Designing a minibinder for a ChrB C-terminal domain-containing protein

Target sequence: MKWVTRERPKIDRIACPWLVMRFIDPAAEFLYVPRVEVMKVAEQTRAIPFDVPDVELGHHGDQCSFDAFIDKYQLNDPALLKLASIVRAADCNQLGLAPEAYGLLAISTGLSLNFANDHEMLGQGLIIYDALYAWCANMLAK

Starting binder: QNYTLEVSVKLSTDDPAATKQANEDAKEYLEDKIAELGGEPTKSDLEFDVRDLGQDLVINYPGYNIPIDVKFTSKKGVINVHEEVDLPQ

Here is the predicted structure of the unmutated complex.
Amino acid sequence: MKWVTRERPKIDRIACPWLVMRFIDPAAEFLYVPRVEVMKVAEQTRAIPFDVPDVELGHHGDQCSFDAFIDKYQLNDPALLKLASIVRAADCNQLGLAPEAYGLLAISTGLSLNFANDHEMLGQGLIIYDALYAWCANMLAK
Amino acid sequence: QNYTLEVSVKLSTDDPAATKQANEDAKEYLEDKIAELGGEPTKSDLEFDVRDLGQDLVINYPGYNIPIDVKFTSKKGVINVHEEVDLPQ
């Protein structure tokens, strides 16, 4: 399945591909394009748009795009839900709601600075989100 | 350009140089994002851009809670967006 969002990801546009690859579609292909092109590319390639204004898999109220994926695909993994609270805190600028959120924002910013190629950035971001997921799973086991 | 953009960024400290720079950066950022759209922004467009702006401001001005208020005015009406970057205390 193809998925498309706006280029130069930080938090949701790395977290959501990680969620898709680990829980929804391991063979997922991600397209990063200029914001004004996302809906046209989605139609032309039959890709699913995410994390842009006015789409199902985007921000709604005080929920982020990561939450929209969890709701649509009815995901109920407890470690994933804990991770979702961290992603939401970082992406919605409520950094005081989770101790990991400021660190996630800082690391995500650093990835953007280090990688001009968004697919290379995504590859490194998968390692970060695998680690953060493992952190969440370990915390719940205590 | 057929709009006005009013941007207010408040840092939690009395540092007028930092506050001035934060407001200049914020306005430039949003003007660039509006120009990239090639048309008039919706409320959803501005909300997304203001959230991304908040992430950039906290990186450049660490240690501050940062309320952001944006008012976009055009012939179609007025869009108000408020975002507050809330840091751990």

All structures and outcomes here are model predictions, untested by experiment.

1. Suppose tyrosine stood in place of Gln55 in the starting binder, our initial reference. Would it become a poorer binder? Yes, a far poorer one, by prediction. Gln55, on the second helix, hydrogen-bonds to the backbone of the target's Asp91 and rests against Leu105. The mutant cannot be placed reliably, perhaps because a ring is too bulky here.

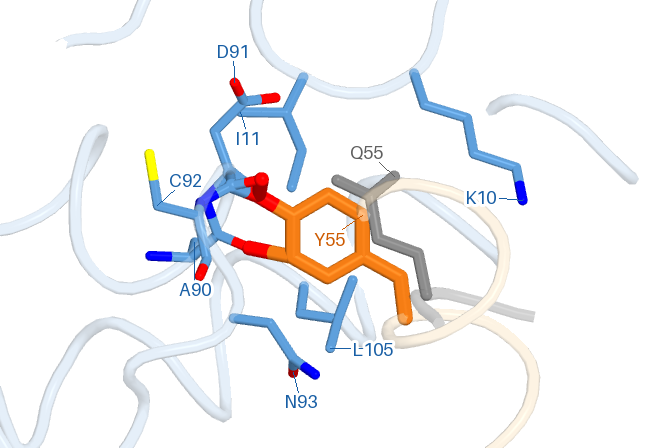
Tyrosine (orange) replaces Gln55 (gray) near the target's Asp91 and Leu105 (blue). The close-ups each come from a single predicted structure, whose polar contacts are dashed; some don't hold up in repeat predictions, and the text doesn't count them.

2. Does the mutant with glycine in place of Asp86 gain or lose affinity? Neither; predicted affinity is about unchanged. This tail residue gives up its backbone hydrogen bonds to the target's Asn93, Leu95 and Gly96. New packing of the binder's Ile59 against target Tyr102 and Ala106 may compensate.

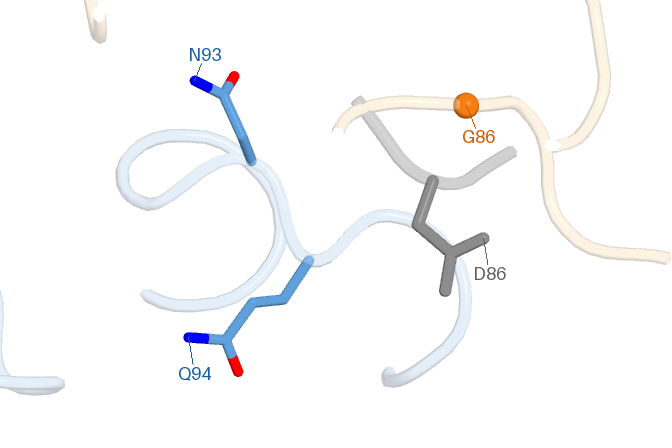
Glycine replaces Asp86 beside the target's Asn93 and Gln94.

3. With phenylalanines in place of Glu36 and Leu37, and tyrosine in place of Arg51, does the mutant bind more tightly than the reference? No, it is predicted to bind far less tightly. The first-helix residues only graze the target, while Arg51 hydrogen-bonds to its His59 and Asn93. No dependable complex emerges, and the substitutions cannot be judged separately.

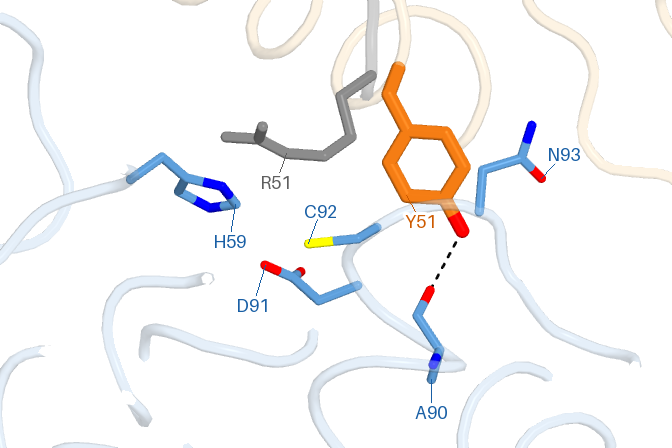
Tyrosine replaces Arg51 near the target's His59 and Asn93.

4. Suppose aspartate were introduced in place of Glu36, serine in place of Asp45 and asparagine in place of Asp49. What would happen to binding? It is predicted to weaken greatly. Asp45 and Asp49 form salt bridges with the target's Arg35. Removing their charges is a plausible cause, although the mutant's placement is too uncertain to tell.

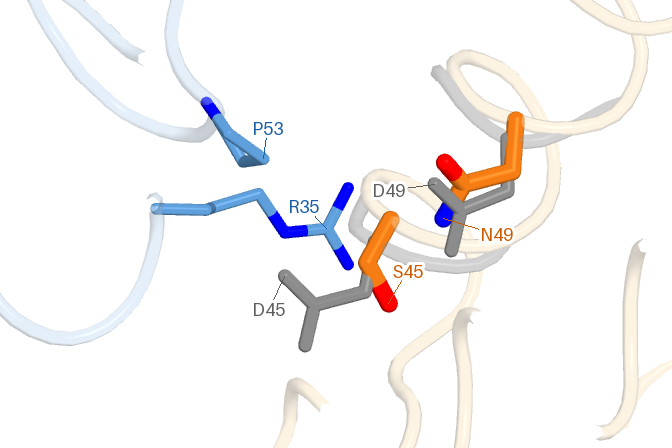
Serine and asparagine replace Asp45 and Asp49 near the target's Arg35, overlaid on the reference pose.

5. Where does a mutant stand with aspartate in place of Glu36, asparagine in place of Pro62 and alanine in place of Val85? Far behind the reference in predicted binding, with no trustworthy pose. Only Val85, on the third strand, makes substantial contact, against the target's Asn93. Shrinking it may cost packing, but the other substitutions could also matter.

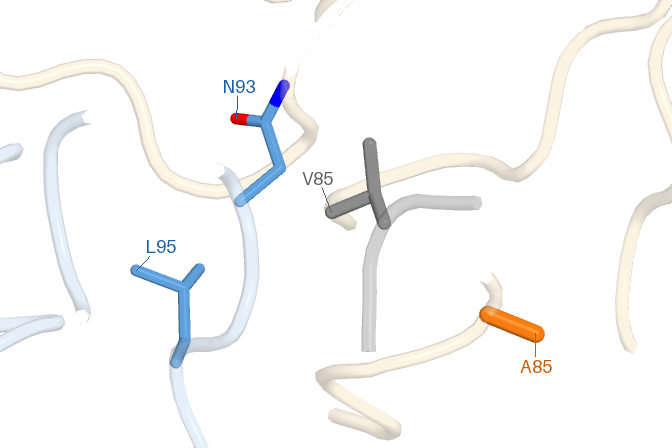
Alanine replaces Val85 near the target's Asn93 and Leu95, overlaid on the reference pose.

6. Suppose phenylalanine stood in place of Leu37, glutamine in place of Arg51 and serine in place of Asp86. Would this be a poorer binder? Yes, a much poorer one is predicted, and its position is unresolved. Glutamine lacks the charge and reach of the arginine that meets the target's His59, though no single substitution can be blamed.

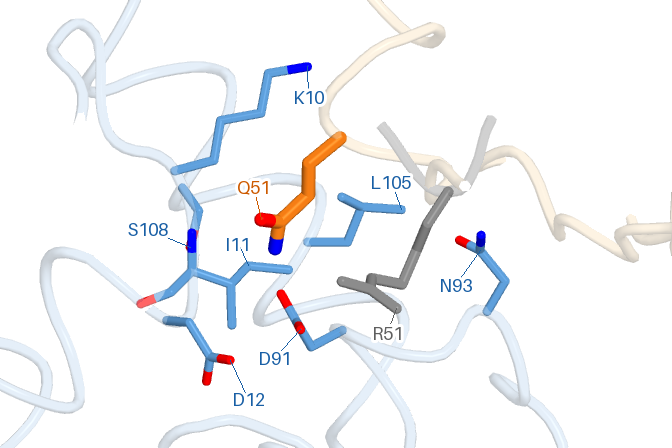
Glutamine replaces Arg51, overlaid on the reference pose, with the target's Asp91 and Asn93 shown.

7. Does leucine in place of Ile59 gain or lose affinity? Neither; computed affinity stays about the same. At this second-helix position, isoleucine packs against the target's Thr109, and leucine also reaches Tyr102, Leu105 and Ala106. This largely nonpolar patch seems to accept either shape.

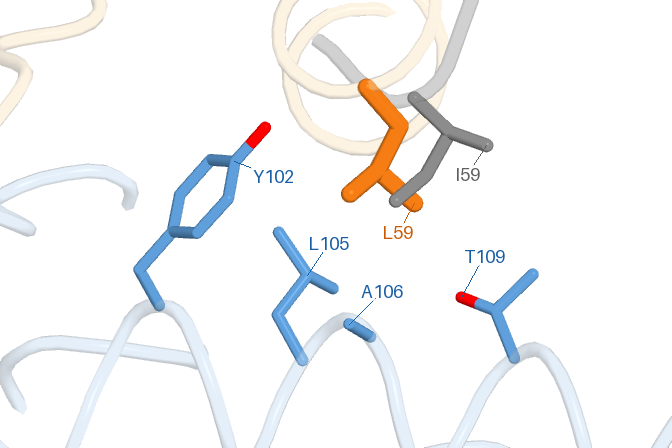
Leucine replaces Ile59 beside the target's Tyr102, Leu105, Ala106 and Thr109.

8. Does the mutant with leucine in place of Glu84 bind more tightly? No, far less tightly in the model, which finds no convincing pose. Glu84 makes a backbone hydrogen bond with the target's Gln94, so its contacts don't explain the loss. This strand position may simply prefer a polar side chain.

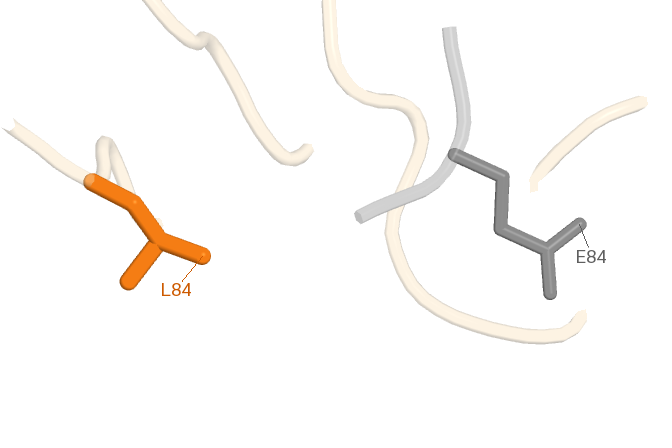
Leucine replaces Glu84, overlaid on the reference pose, with no target residue close enough to draw.

9. Suppose tyrosine were introduced in place of Arg51 on its own. What would happen to binding? It is expected to weaken sharply. No reliable pose remains, suggesting that a rigid ring cannot stand in for the flexible arginine against the target's His59. This substitution alone could account for the third mutant's result.

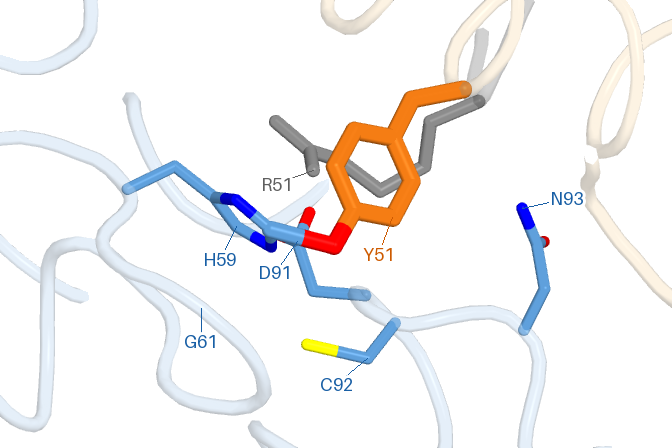
Tyrosine replaces Arg51 near the target's His59, Cys92 and Asn93.

10. Where does asparagine in place of Gln55 leave the binder? About level with the reference in predicted binding. The shorter amide trades the target's Asp91 backbone for hydrogen bonds with Asn93 and still touches Leu105. A modest polar group apparently fits where tyrosine does not.

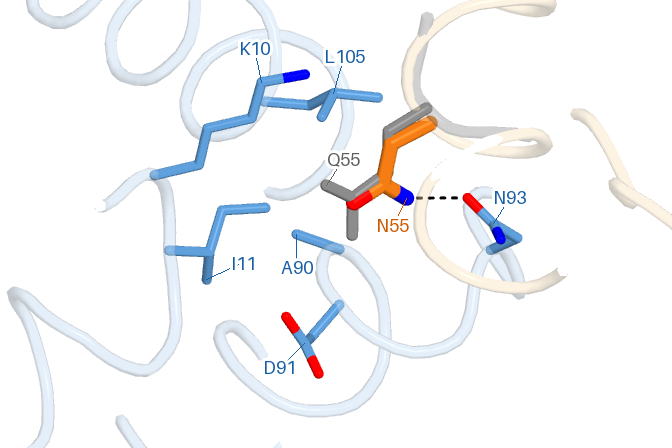
Asparagine replaces Gln55 near the target's Asp91, Asn93 and Leu105.

11. Suppose serine stood in place of Asp86, with nothing else changed. Would this be a poorer binder? No, a better one by prediction, and it becomes the reference. Serine stops packing against the target's Gln94 but, unlike glycine, keeps the backbone bonds to Asn93, Leu95 and Gly96. Shedding charge while preserving that pairing may help, though the contacts show no clear gain.

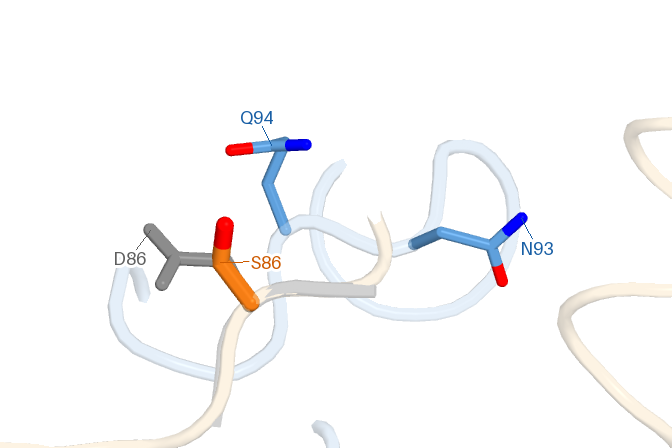
Serine replaces Asp86 beside the target's Asn93 and Gln94.

12. With tyrosines in place of Leu37 and Phe48, and lysine in place of Glu84, does the mutant gain or lose affinity? It gains predicted affinity, and all three substitutions carry forward. Tyr37 settles against the target's Val36, and Lys84 keeps the backbone bond to Gln94. Tyr48, on the second helix, leaves Arg6 but still packs against Asp51, Val52 and Pro53, and now hydrogen-bonds to the backbone of Val52 and His59. Meanwhile, the binder's Ser44, Asp49 and Arg51 lose polar contacts with target Asp54, Arg35 and His59, respectively. This mutant alone cannot apportion the credit.

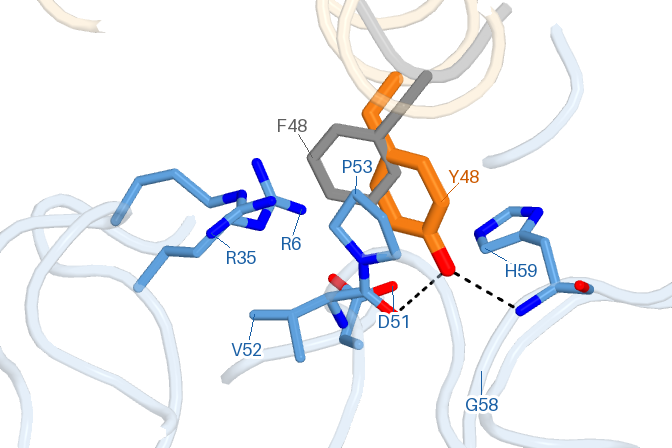
Tyrosine replaces Phe48 near the target's Val52, Pro53 and His59.

13. With phenylalanine back in place of Tyr48, does the mutant bind more tightly than the reference? No, far less tightly, according to the prediction. The ring returns to the target's Arg6 and loses the hydrogen bonds to Val52 and His59. Only a hydroxyl has been removed, so that group appears to be an important anchor.

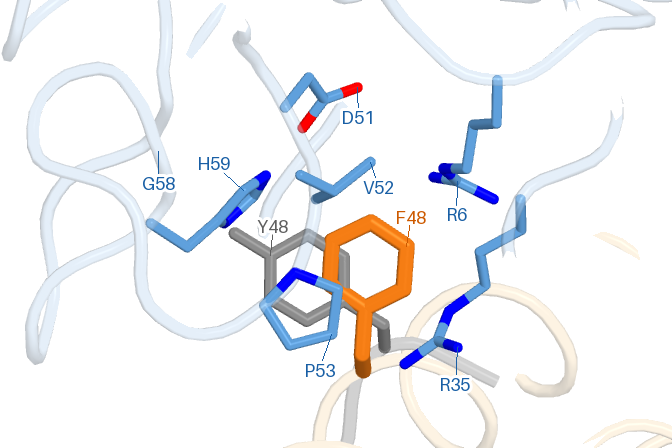
Phenylalanine replaces Tyr48 near the target's Arg6, Val52 and His59.

14. Suppose isoleucine were introduced in place of Leu87. What would happen to binding? It is predicted to improve, making this the new reference. Either side chain at this tail position packs against the target's Tyr102, so the contacts don't explain the gain. Isoleucine's branching near the backbone might steady an extended tail.

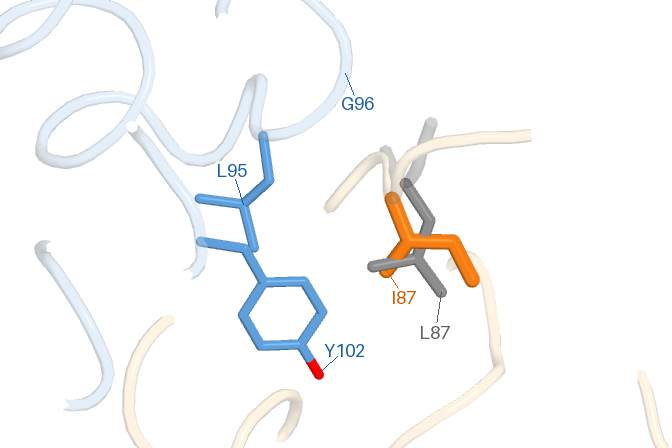
Isoleucine replaces Leu87 near the target's Leu95, Gly96 and Tyr102.

15. Where does a mutant stand with phenylalanine in place of Asp45, glutamate in place of Ser86 and leucine in place of Pro88? Far behind the reference in modelled binding. Phe45 exchanges the salt bridge to the target's Arg35 for packing on Arg35 and Pro53. Glu86 loses the backbone pairing with Asn93 and Leu95, and Leu88 merely brushes Gly96, where proline also packed against Leu95 and Tyr102. Any of these losses could contribute.

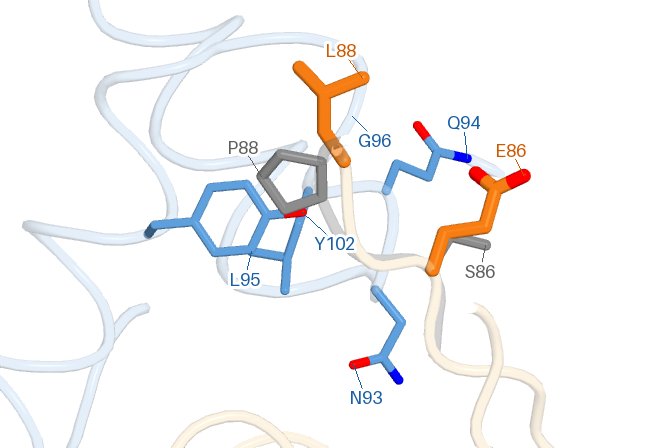
Glutamate and leucine replace Ser86 and Pro88 along the target's Asn93 to Gly96.

16. Suppose glutamate stood in place of Asp52. Would this be a poorer binder? Yes, a poorer one is predicted. The longer acid, on the second helix, keeps the salt bridge to the target's Arg6 and adds Arg13. However, the binder's Val58 and Pro88 lose contacts with target Tyr102, and Lys84 with Gln94, suggesting that the extra length shifts the fit.

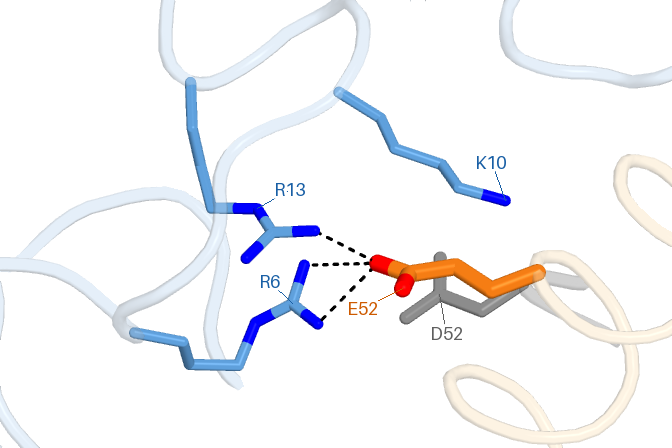
Glutamate replaces Asp52 near the target's Arg6, Lys10 and Arg13.

17. In the current reference, does tyrosine in place of Arg51 gain or lose affinity? It loses a great deal of predicted affinity. The backbone bond to the target's Asn93 survives, but the ring packs against Cys92 instead of His59. Arginine had already lost its hydrogen bond to His59, so its shape or charge probably matters more than that bond.

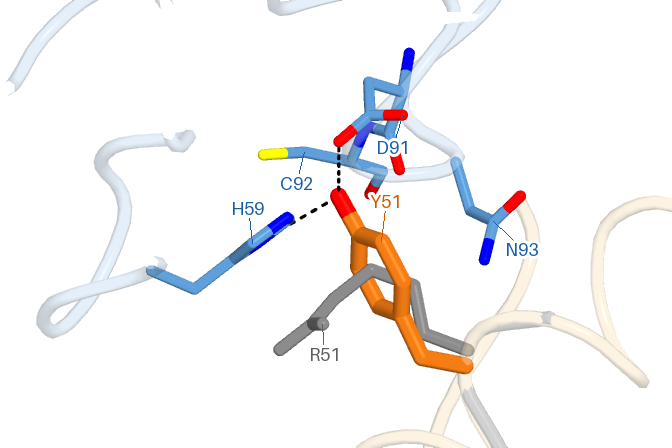
Tyrosine replaces Arg51 near the target's His59 and Cys92.

18. With leucines in place of Asp45 and Ile59, and tryptophan in place of Ser86, does the mutant bind more tightly? No, it is computed to bind far less tightly. Leu45 trades the salt bridge to the target's Arg35 for packing on Pro53. Leu59 adds Tyr102 and Thr109, while Trp86 keeps its backbone bonds and spreads over Gln94, Gly96 and Leu97. Since Leu59 was neutral earlier, the lost charge and the bulky tryptophan are the likelier causes.

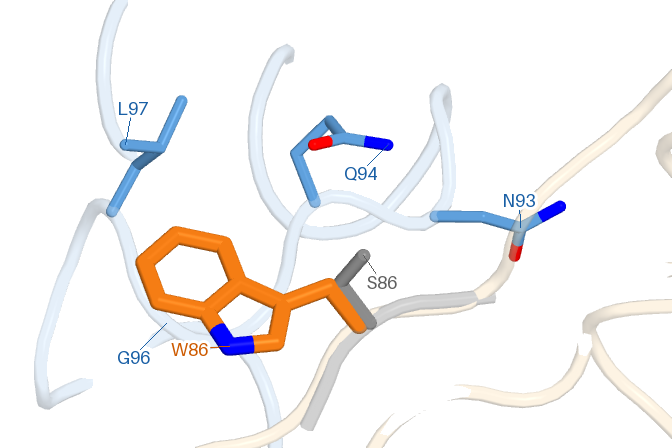
Tryptophan replaces Ser86 near the target's Gln94, Gly96 and Leu97.

The best design overall is the fourteenth mutant, carrying Tyr37, Tyr48, Lys84, Ser86 and Ile87. It is predicted to bind far better than the starting binder, with a confidently modelled interface.

Final binder: QNYTLEVSVKLSTDDPAATKQANEDAKEYLEDKIAEYGGEPTKSDLEYDVRDLGQDLVINYPGYNIPIDVKFTSKKGVINVHEKVSIPQ

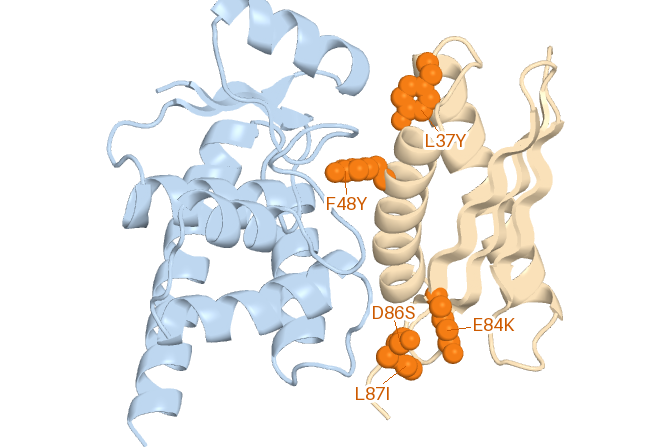
The final complex shows the target in pale blue, the binder in pale orange and the changed side chains as orange spheres.

What does this target want from a binder? On the second helix, the predictions favor tyrosine at 48, hydrogen-bonded to the target's Val52 and His59 backbone, and arginine at 51 against His59. They favor an amide at 55 and isoleucine or leucine at 59, near target Leu105. Aspartates at 45, 52 and 56 face the target's Arg35, Arg6 and Lys10, although 45 was changed only in combinations and 56 never.

Along the target's loop from Asn93 to Gly96, the predictions favor backbone pairing, with a polar residue at binder position 84 and a small serine at 86, followed by isoleucine and proline against target Tyr102. They disfavor tyrosine at 51 or 55, phenylalanine at 48, a longer acid at 52 and leucine at 84. Extra contacts alone do not ensure better predicted binding.